# Designing a two-helix minibinder against a MIP18 family-like domain

The target is the MIP18 family-like domain-containing protein, from Bacteria.

Target sequence: METCLREEHCLEVLKTCYDPELPVNIVDLGLIYACRLTKRPEGGHEVLVQMTLTAPGCPMSDQLKREVEEKLMDLSGVHRARVELVFDPPWDTSRMTEAARLQLGLM

Starting binder, 66 residues: PSLRQILRLINLIERIADRIIMYMRMGDDEANREVIRRKLAFLLELIRTLRRKLREYRRERRRRRR

In silico complex, binder last:
């Protein structure tokens, strides 16, 4: 793989992660508020993802957070991956992409 | 629309309804009430979509019999 890790590579990984309540990937649901890459002086990258949940207070939030962190760590060039759960602004259905709405049968 | 799509919508409706019940049992504060309101709005959207899909399904079946 290449040594030039970009945000697009992280987003592709995030699209493989699914919300535990809605059968749609977390990117198309609009759950990702920020994805930031920081190149380390020692080499590799640190990835910070700020994301929310469709159901705040759900007991499965730690499970999804860990899944995302683990999958991002599998990318070549990622030294550390952190997911920060954020709940302001709250998620609502208007954040879904057209693809998400199609997958749920809403269109 | 396929019968599979219709069944998927029904399963989703049930899942969202179960989540609403869960939040109702967790306590009565503004954060829980707001989540419940948003999920109720979404549930209604799903039900309206389901009604539309069922009408389309019935029309397609009538056409195919002709």
């Amino acid at each position: 793989m290449e040594t030039c890790l970009r945000e697009e590579h992280c987003l592709e990984v995030l699209k493989t992660c699914y919300d535990p309540e809605l059968p749609v990937n977390i990117v198309d649901l609009g759950l990702i508020y920020a994805c930031r890459l920081t190149k380390r002086p020692e080499g590799g990258h640190e990835v910070l993802v700020q994301m929310t949940l469709t159901a705040p207070g759900c007991p499965m939030s730690d499970q999804l957070k860990r899944e995302v962190e683990e999958k991002l760590m599998d990318l070549s060039g990622v030294h550390r991956a952190r997911v920060e759960l954020v709940f302001d602004p709250p998620w609502d259905t208007s954040r879904m992409t057209e693809a998400a709405r199609l997958q749920l049968g809403l269109m | 629309p396929s019968l599979r799509q219709i069944l998927r919508l029904i399963n989703l409706i049930e899942r969202i309804a179960d989540r609403i019940i869960m939040y109702m049992r967790m306590g009565d504060d503004e954060a829980n009430r707001e989540v419940i309101r948003r999920k109720l709005a979404f549930l209604l959207e799903l039900i309206r979509t389901l009604r539309r899909k069922l009408r389309e399904y019935r029309r397609e079946r009538r056409r195919r019999r002709r």

Every structure described here is modelled, and every statement about better or worse binding rests on a computed judgement of the interface, not on a laboratory measurement.

## Both helices over Glu21, Leu22 and Arg101

The first round makes three substitutions in the binder: Arg8 to Phe, Arg15 to Phe and Phe42 to Tyr. Together they are predicted to render the binder less potent at binding the target than the parent sequence, which therefore stays in place. In the parent, Arg15 on helix 1 hydrogen-bonds to the backbone of the target's Glu21 and lies against that residue. Phe42 on helix 2 fills a greasy patch of target Leu22, Thr93 and Leu106, while Arg8 only grazes Gln103. The model does not place the variant reliably, so its new contacts cannot be read. One likely cost is the loss of a positive charge beside acidic Glu21.

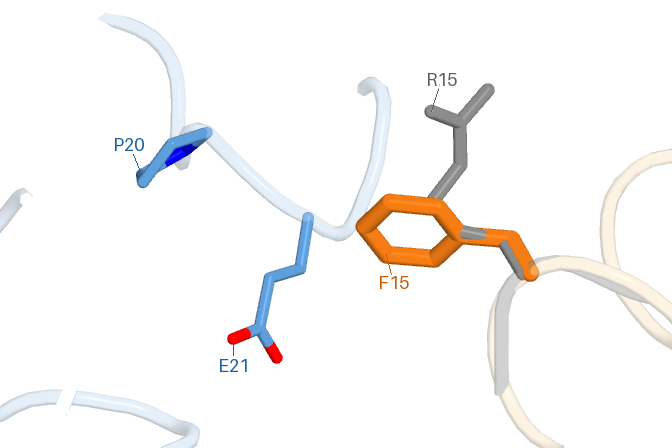
Binder Arg15 to Phe, laid onto the parent's pose near target Pro20 and Glu21, with the old side chain gray, the new one orange and the target's residues blue. Throughout, dashed lines are the polar contacts of just the one model drawn; a bond that most other predictions lack is treated as absent in the text.

The second round changes the binder by Leu9 to Tyr and Phe42 to Tyr. What follows for binding, by prediction, is a large impairment, and the parent sequence is kept. Leu9, on helix 1, has only a light touch on target Leu104 and Gly105. Phe42 again gives up its place against Leu22, Thr93 and Leu106, and again the variant's pose is too uncertain to interpret. Tyrosine brings a polar hydroxyl to a mostly nonpolar patch, which may be part of the problem, though Leu9 changes at the same time.

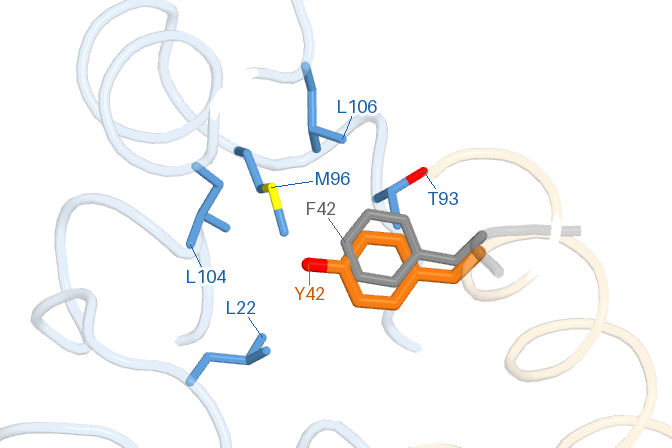
Binder Phe42 to Tyr, with target Leu22, Thr93, Met96, Leu104 and Leu106.

The third round replaces two charged residues on helix 2: Lys39 to Gln and Glu45 to His. The computed verdict on the pair is reduced binding, so neither is carried forward. In the parent, Lys39 forms a salt bridge with target Glu21 and hydrogen-bonds to the backbone of Thr54. Glu45 forms a salt bridge with target Arg101 and rests on Leu106. No dependable new arrangement emerges for either replacement. Neutral glutamine cannot make a salt bridge, and histidine lacks glutamate's negative charge, so both charge pairings are probably lost.

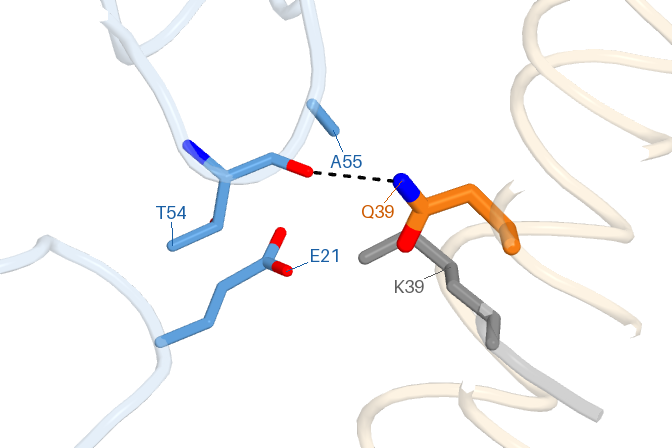
Binder Lys39 to Gln, with target Glu21, Thr54 and Ala55.

The fourth round combines Arg15 to Lys, Tyr23 to Leu and Arg38 to Lys. What the three produce, where the target is concerned, is weaker predicted binding, and the parent sequence remains. Tyr23, on helix 1, hydrogen-bonds to the backbone of target Ala55 and Pro56 and packs on both. Arg15 works at Glu21, and Arg38 on helix 2 covers Pro90. The variant has no trustworthy pose. Two substitutions keep their positive charge, whereas leucine removes both the ring and the hydroxyl of Tyr23; that may be the heavier loss, but this round cannot separate them.

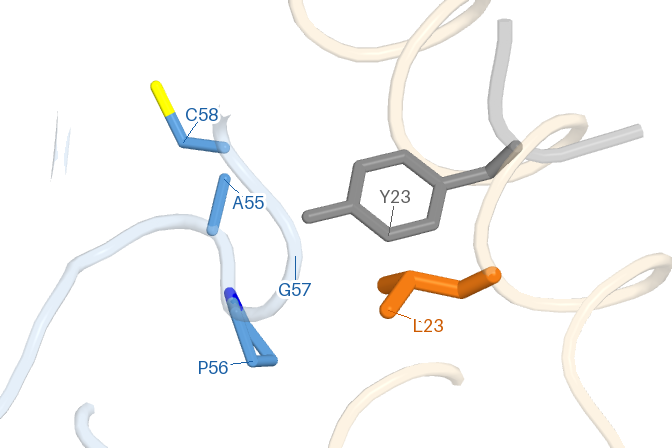
Binder Tyr23 to Leu, with target Ala55, Pro56, Gly57 and Cys58.

## Helix 2 at Leu106 and the loop around Pro56

The fifth round makes two small changes on helix 2: Glu34 to Gln and Thr49 to Ser. They are predicted to render the binder more potent at binding the target, and this design becomes the parent sequence. Position 34 has no steady target contact before or after. Thr49 only skims target Gly105 and Leu106, while Ser49 hydrogen-bonds to the backbone of Gly105. Elsewhere, Lys39 now packs on Ala55, Glu45 hydrogen-bonds to Thr93 and Lys53 packs on Gly105. Serine's smaller size may let it settle better beside glycine, but the gain belongs to the pair.

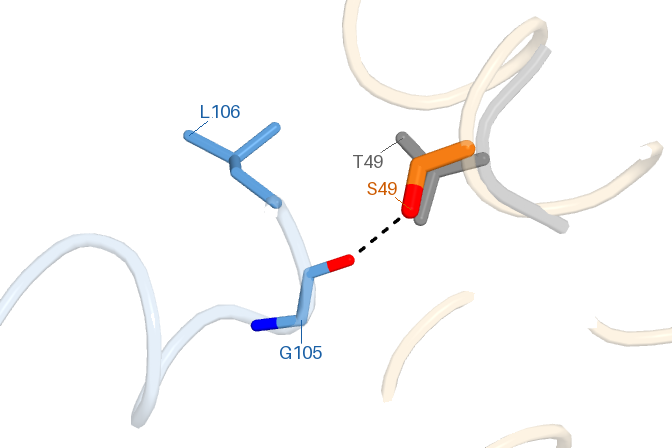
Binder Thr49 to Ser, with target Gly105 and Leu106.

In the sixth round the binder is changed by Ile16 to Val, Leu46 to Ala and Arg52 to Ile. What follows for binding is a predicted impairment, and the substitutions are dropped. On helix 1, position 16 goes from packing on target Glu21 to a faint touch on Glu21 and Leu22. On helix 2, position 46 loses its firm packing on Leu106, and position 52 loses its slight contact there. Arg19's salt bridge with Glu21 also disappears, as does Arg38's contact with Pro90. Smaller side chains at 16 and 46 probably leave the interface less well filled.

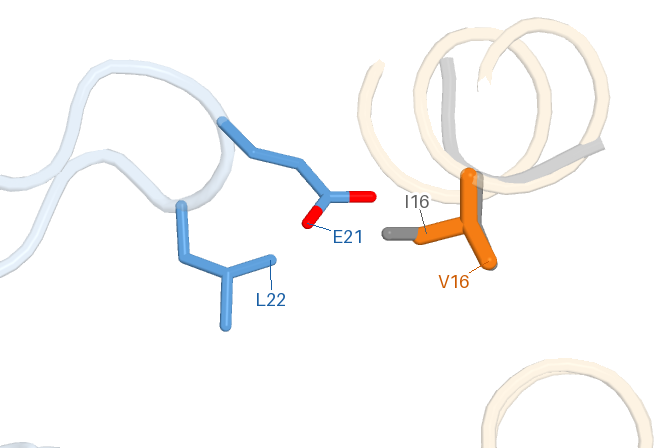
Binder Ile16 to Val, with target Glu21 and Leu22.

The seventh round tests Arg8 to Ile and Met22 to Tyr, both on helix 1. The verdict on them is much reduced binding, again by prediction, and the parent sequence stands. Neither original residue has a steady target contact. Ile8 gains none, and Tyr22 makes only light contact with target Gly57 and Pro59. Glu45 picks up packing on Leu106 while Lys39 loses its packing on Ala55. These modest shifts do not explain so large a drop.

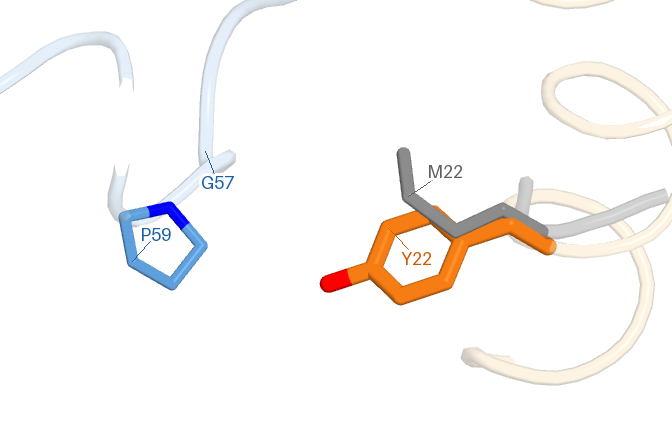
Binder Met22 to Tyr, with target Gly57 and Pro59.

The eighth round introduces Val35 to Ser and Arg38 to Gln, near the start of helix 2. What the two produce, where the target is concerned, is tighter predicted binding, and both join the parent sequence. Val35 packs on target Pro56; Ser35 packs on Ala55 and hydrogen-bonds to the backbone of Gly57. Arg38 packs on Pro90; Gln38 hydrogen-bonds to the backbone of Thr54 and packs on Pro56. Tyr23 gains a hydrogen bond to Glu21 and packing on Gly57, and Met22 now packs on Pro59. Light contacts from Arg15 and Ile16 to Glu21 are the price. Small polar side chains seem suited to this loop's exposed backbone, though the pair shares the credit.

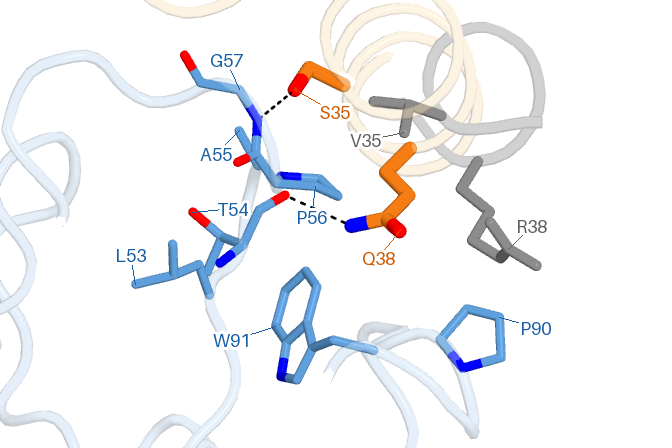
Binder Val35 to Ser and Arg38 to Gln, with target Leu53, Thr54, Ala55, Pro56, Gly57, Pro90 and Trp91.

## The charged pairs, the Pro59 loop and the Met107 end

The ninth round changes Lys39 to Ala and Glu45 to Arg. This combination is predicted to make the binder far less potent at binding the target, and the parent sequence is retained. Lys39 holds a salt bridge with target Glu21 and a hydrogen bond to Thr54. Glu45 packs on and hydrogen-bonds to Thr93, and pairs with Arg101. The variant's pose cannot be trusted. Alanine has no charge to offer Glu21, and arginine would bring like charge towards Arg101, a plausible source of repulsion.

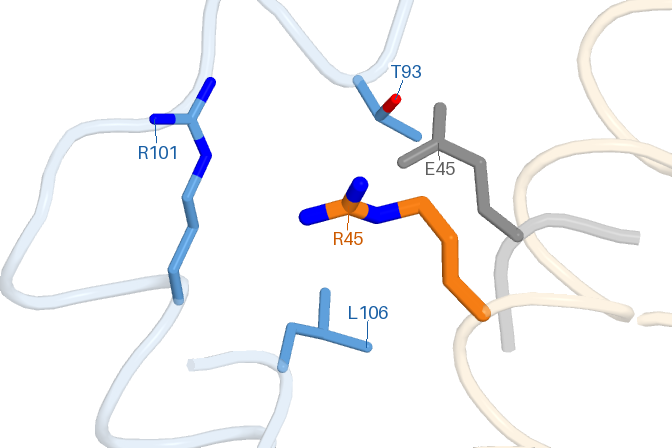
Binder Glu45 to Arg, with target Thr93, Arg101 and Leu106.

The tenth round changes the binder by Gln34 to Glu, Lys53 to Asn and Arg65 to Asn, all on helix 2. What follows for binding is a predicted impairment, and none is kept. Position 34 packs on target Pro56 with either side chain. Lys53 packs on Gly105 and hydrogen-bonds to the backbone of Met107, while Asn53 just grazes Gly105. Position 65 touches nothing steadily. Gln38's hydrogen bond to Thr54 and Phe42's packing on Leu106 also go. Asparagine's shorter reach may explain the loss at 53, but not necessarily the whole result.

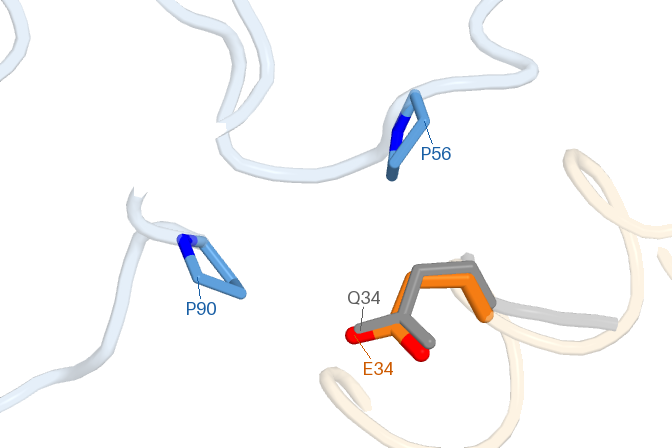
Binder Gln34 to Glu, with target Pro56 and Pro90.

The eleventh round puts together Tyr23 to Ile, Met26 to Gln and Lys53 to Trp. The computed verdict is much reduced binding, leaving the parent sequence unchanged. Tyr23 now hydrogen-bonds to target Glu21 and packs on Ala55, Gly57, Cys58 and Pro59. Met26, further along helix 1, only brushes Gly57, and Lys53 holds the Gly105 and Met107 end. No reliable variant pose is available. Isoleucine has neither an aromatic ring nor a hydroxyl, so it probably cannot replace what Tyr23 does.

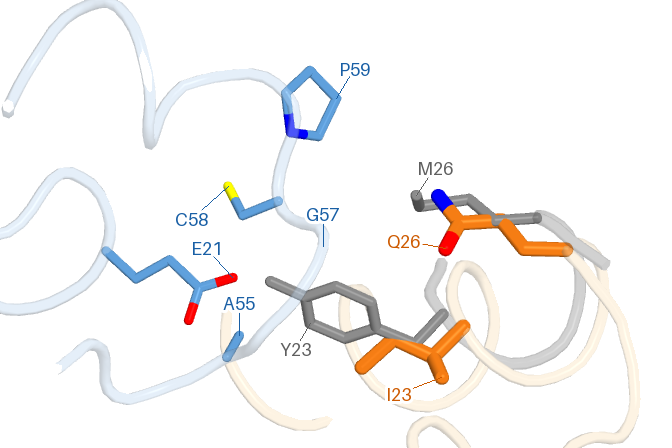
Binder Tyr23 to Ile and Met26 to Gln, with target Glu21, Ala55, Gly57, Cys58 and Pro59.

The twelfth round pairs Tyr23 to Lys with Leu46 to Val. What they produce, where the target is concerned, is far weaker predicted binding, and the parent sequence continues. The same Tyr23 contacts are at stake, together with Leu46's packing on target Leu106, and the new pose is again unreadable. Lysine could in principle attract Glu21, yet it has no aromatic ring to cover the loop. Valine is also smaller than leucine, so the fault cannot be assigned to one position.

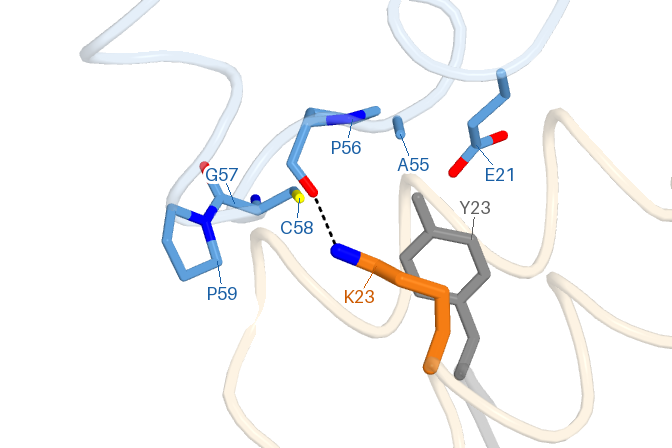
Binder Tyr23 to Lys, with target Glu21, Ala55, Pro56, Gly57, Cys58 and Pro59.

The thirteenth round makes Met26 to Ser and Lys53 to Glu. Both together are predicted to render the binder less potent at binding the target, and neither is adopted. Ser26 loses Met26's faint contact with target Gly57. Glu53 loses the packing on Gly105 and the hydrogen bond to the backbone of Met107, keeping only a slight touch on Met107. Met22 also leaves Pro59. New contacts from Ser49 and Arg52 to Leu106 do not make up the difference. Reversing the charge at 53 likely removes a useful anchor.

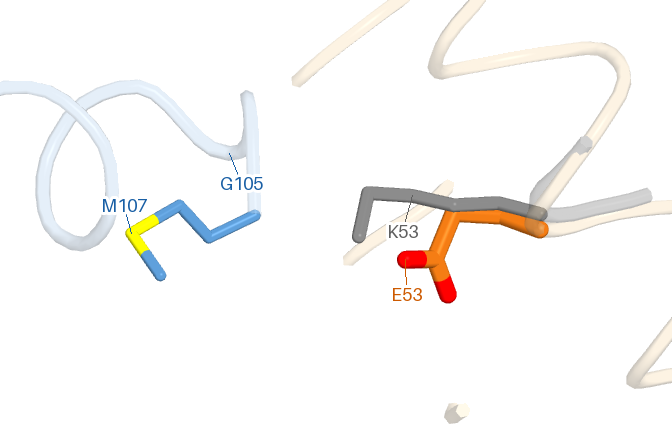
Binder Lys53 to Glu, with target Gly105 and Met107.

## From Glu21 across to Thr93 and Trp91

The fourteenth round changes the binder by Arg15 to His, Met22 to Tyr and Phe42 to Leu. What follows for binding is a predicted enhancement, and all three enter the parent sequence. His15 hydrogen-bonds to the backbone of target Glu21, where Arg15 had only a light touch. Position 22 packs on Pro59 before and after. Leu42 keeps the contacts with Leu22 and Thr93. Tyr23 adds packing on Glu21, and Gln38 gains a hydrogen bond to the backbone of Leu53 and packing on Trp91. Leucine stays nonpolar at 42, which fits the patch, but no single substitution can claim the gain.

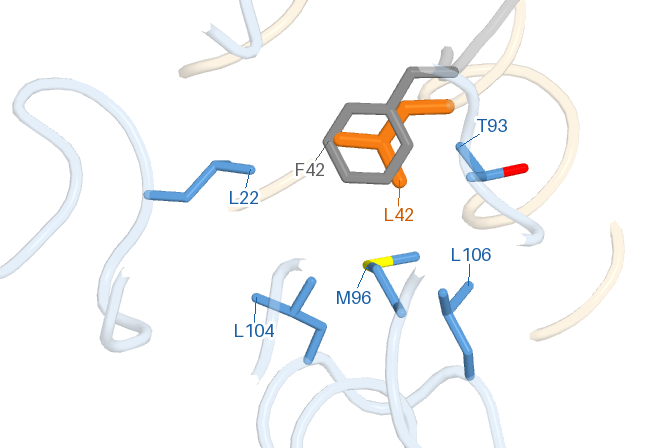
Binder Phe42 to Leu, with target Leu22, Thr93, Met96, Leu104 and Leu106.

The fifteenth round substitutes His15 to Asn, Tyr23 to Val and Leu46 to Ile. The verdict, as computed, is much reduced binding, and the parent sequence is untouched. At risk are His15's hydrogen bond to the backbone of target Glu21, Tyr23's contacts with Glu21, Ala55, Gly57 and Cys58, and Leu46's packing on Leu106. The variant's placement is too uncertain to show what replaces them. Valine is small and lacks the aromatic ring, a probable weakness at 23.

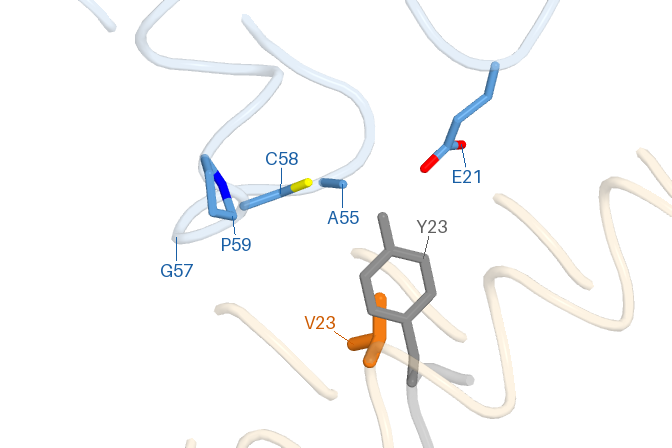
Binder Tyr23 to Val, with target Glu21, Ala55, Gly57, Cys58 and Pro59.

The sixteenth round makes Gln38 to Leu and Lys39 to Trp, neighbours on helix 2. What they produce, where the target is concerned, is far weaker predicted binding, so both are set aside. Leu38 packs on target Pro56 and Trp91 but loses the hydrogen bonds to the backbone of Leu53 and Thr54. Trp39 packs on Glu21, Leu22 and Thr54 and still hydrogen-bonds to Thr54's backbone, but the salt bridge with Glu21 is gone. Extra greasy contact apparently does not repay the lost polar and charged ones.

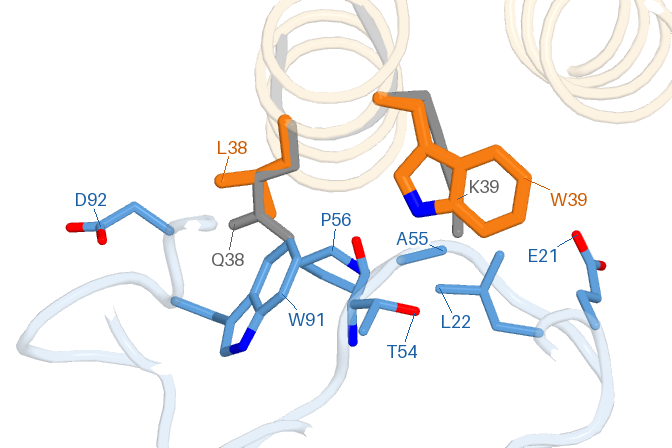
Binder Gln38 to Leu and Lys39 to Trp, with target Glu21, Leu22, Thr54, Ala55, Pro56, Trp91 and Asp92.

The seventeenth round combines Ile16 to Met with Gln38 to Arg. The result is predicted to be less potent at binding the target, and the parent sequence holds. Met16 packs on target Leu22, where Ile16 only touches it. Arg38 keeps a hydrogen bond to the backbone of Leu53, swaps the one at Thr54 for one at Trp91, and packs on Pro56 as well as Trp91. On contacts alone this looks no poorer, so the listed interactions do not explain the decline.

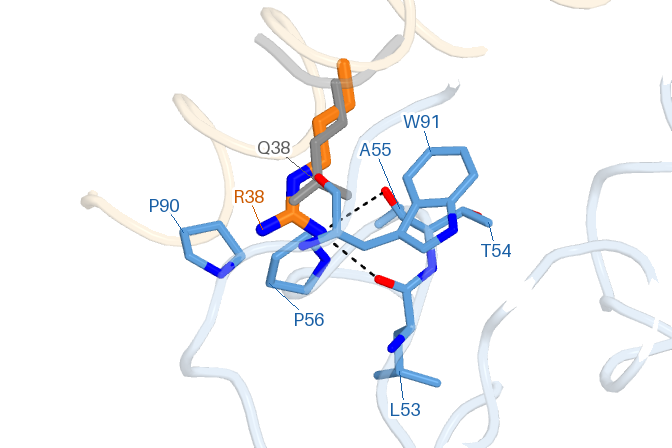
Binder Gln38 to Arg, with target Leu53, Thr54, Ala55, Pro56, Pro90 and Trp91.

The eighteenth round changes the binder by Glu45 to Asp and Arg66 to Gln. What follows for binding is no net effect, as far as the model can tell, and the parent sequence is kept. Asp45 retains the hydrogen bond to target Thr93 but loses the packing there and the salt bridge with Arg101. Position 66, in the tail, has no steady contact either way. Aspartate keeps the negative charge on a shorter side chain, which may be why the change is tolerated.

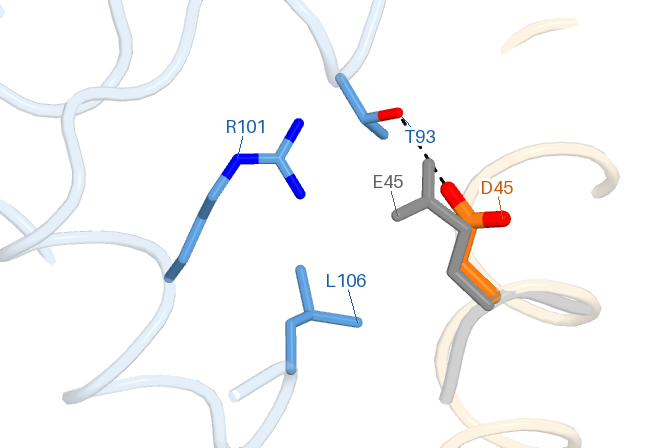
Binder Glu45 to Asp, with target Thr93, Arg101 and Leu106.

The nineteenth round tests Leu9 to Thr and Gln34 to Phe. The computed verdict is much reduced binding, and neither substitution is accepted. Thr9 loses Leu9's light contact with target Leu104 and Gly105. Phe34 packs on Pro56 and adds Pro90, but Gln38 trades its hydrogen bonds at Leu53 and Thr54 for one at Trp91, and Ser49 leaves Leu106. Bulky Phe34 may disturb its neighbour Gln38, though Leu9 changes too.

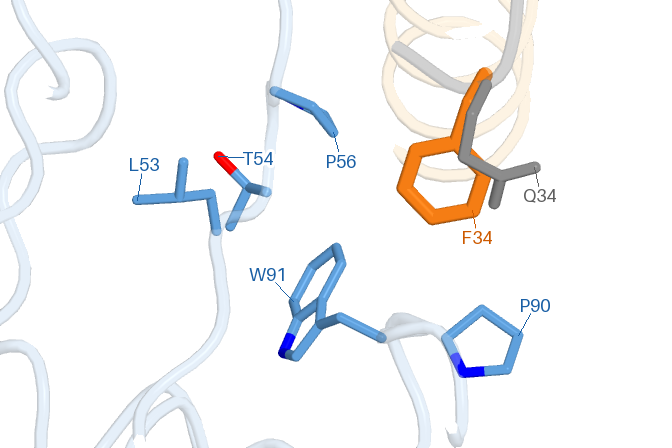
Binder Gln34 to Phe, with target Leu53, Thr54, Pro56, Pro90 and Trp91.

## The complete interface

The best design overall is the one formed in the fourteenth round. It is predicted to bind far better than the starting binder, from which it differs by Arg15 to His, Met22 to Tyr, Glu34 to Gln, Val35 to Ser, Arg38 to Gln, Phe42 to Leu and Thr49 to Ser.

Final binder: PSLRQILRLINLIEHIADRIIYYMRMGDDEANRQSIRQKLALLLELIRSLRRKLREYRRERRRRRR

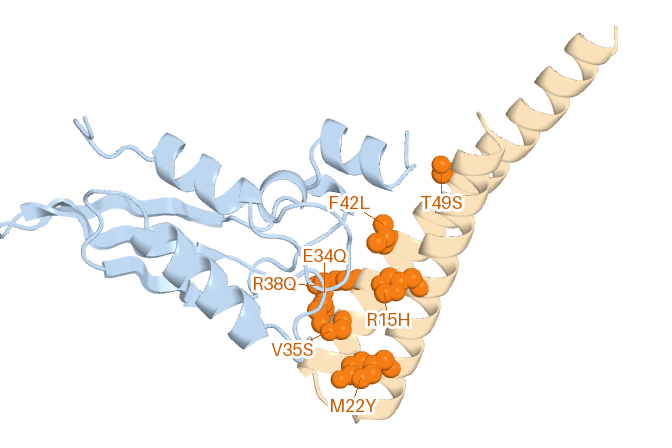
The whole final complex, with the target pale blue, the binder pale orange and the side chains that differ from the start shown as orange spheres.

## What this target wants from a binder

The predictions favor charge matching at two places. Lys39 faces target Glu21, and its replacement by Gln, Ala or Trp always accompanies a loss, though never alone. Position 45 favors an acid near Arg101 and Thr93: His and Arg appear in losing rounds, while Asp is tolerated. Arg19 also pairs with Glu21 but is never varied.

Tyr23 looks central to the loop from Ala55 to Cys58. Leu, Ile, Lys and Val all coincide with weaker predicted binding, so an aromatic side chain with a hydroxyl is the safer choice, even though other residues change each time. Around it, the predictions favor small or medium polar side chains: Ser35, and Gln38 rather than Leu or Arg. Gln34 does better than Glu or Phe in the combinations tried.

Nonpolar side chains suit position 42, where Leu or Phe serves and Tyr does not, and position 46, where Leu outlasts Ala, Val and Ile. At the far end, Ser49 and Lys53 reach the backbone of Gly105 and Met107; Asn, Trp and Glu at 53 all come with losses. His15 is favored at Glu21's backbone, while Tyr22 is less certain, since it appears in both a losing and a winning combination.

What to avoid, then, is removing or reversing the charges at 39 and 45, losing the ring at 23, and trading polar contacts at 38 for greasy bulk. Because most substitutions arrive together, testing them singly would be the best way to firm up these lessons.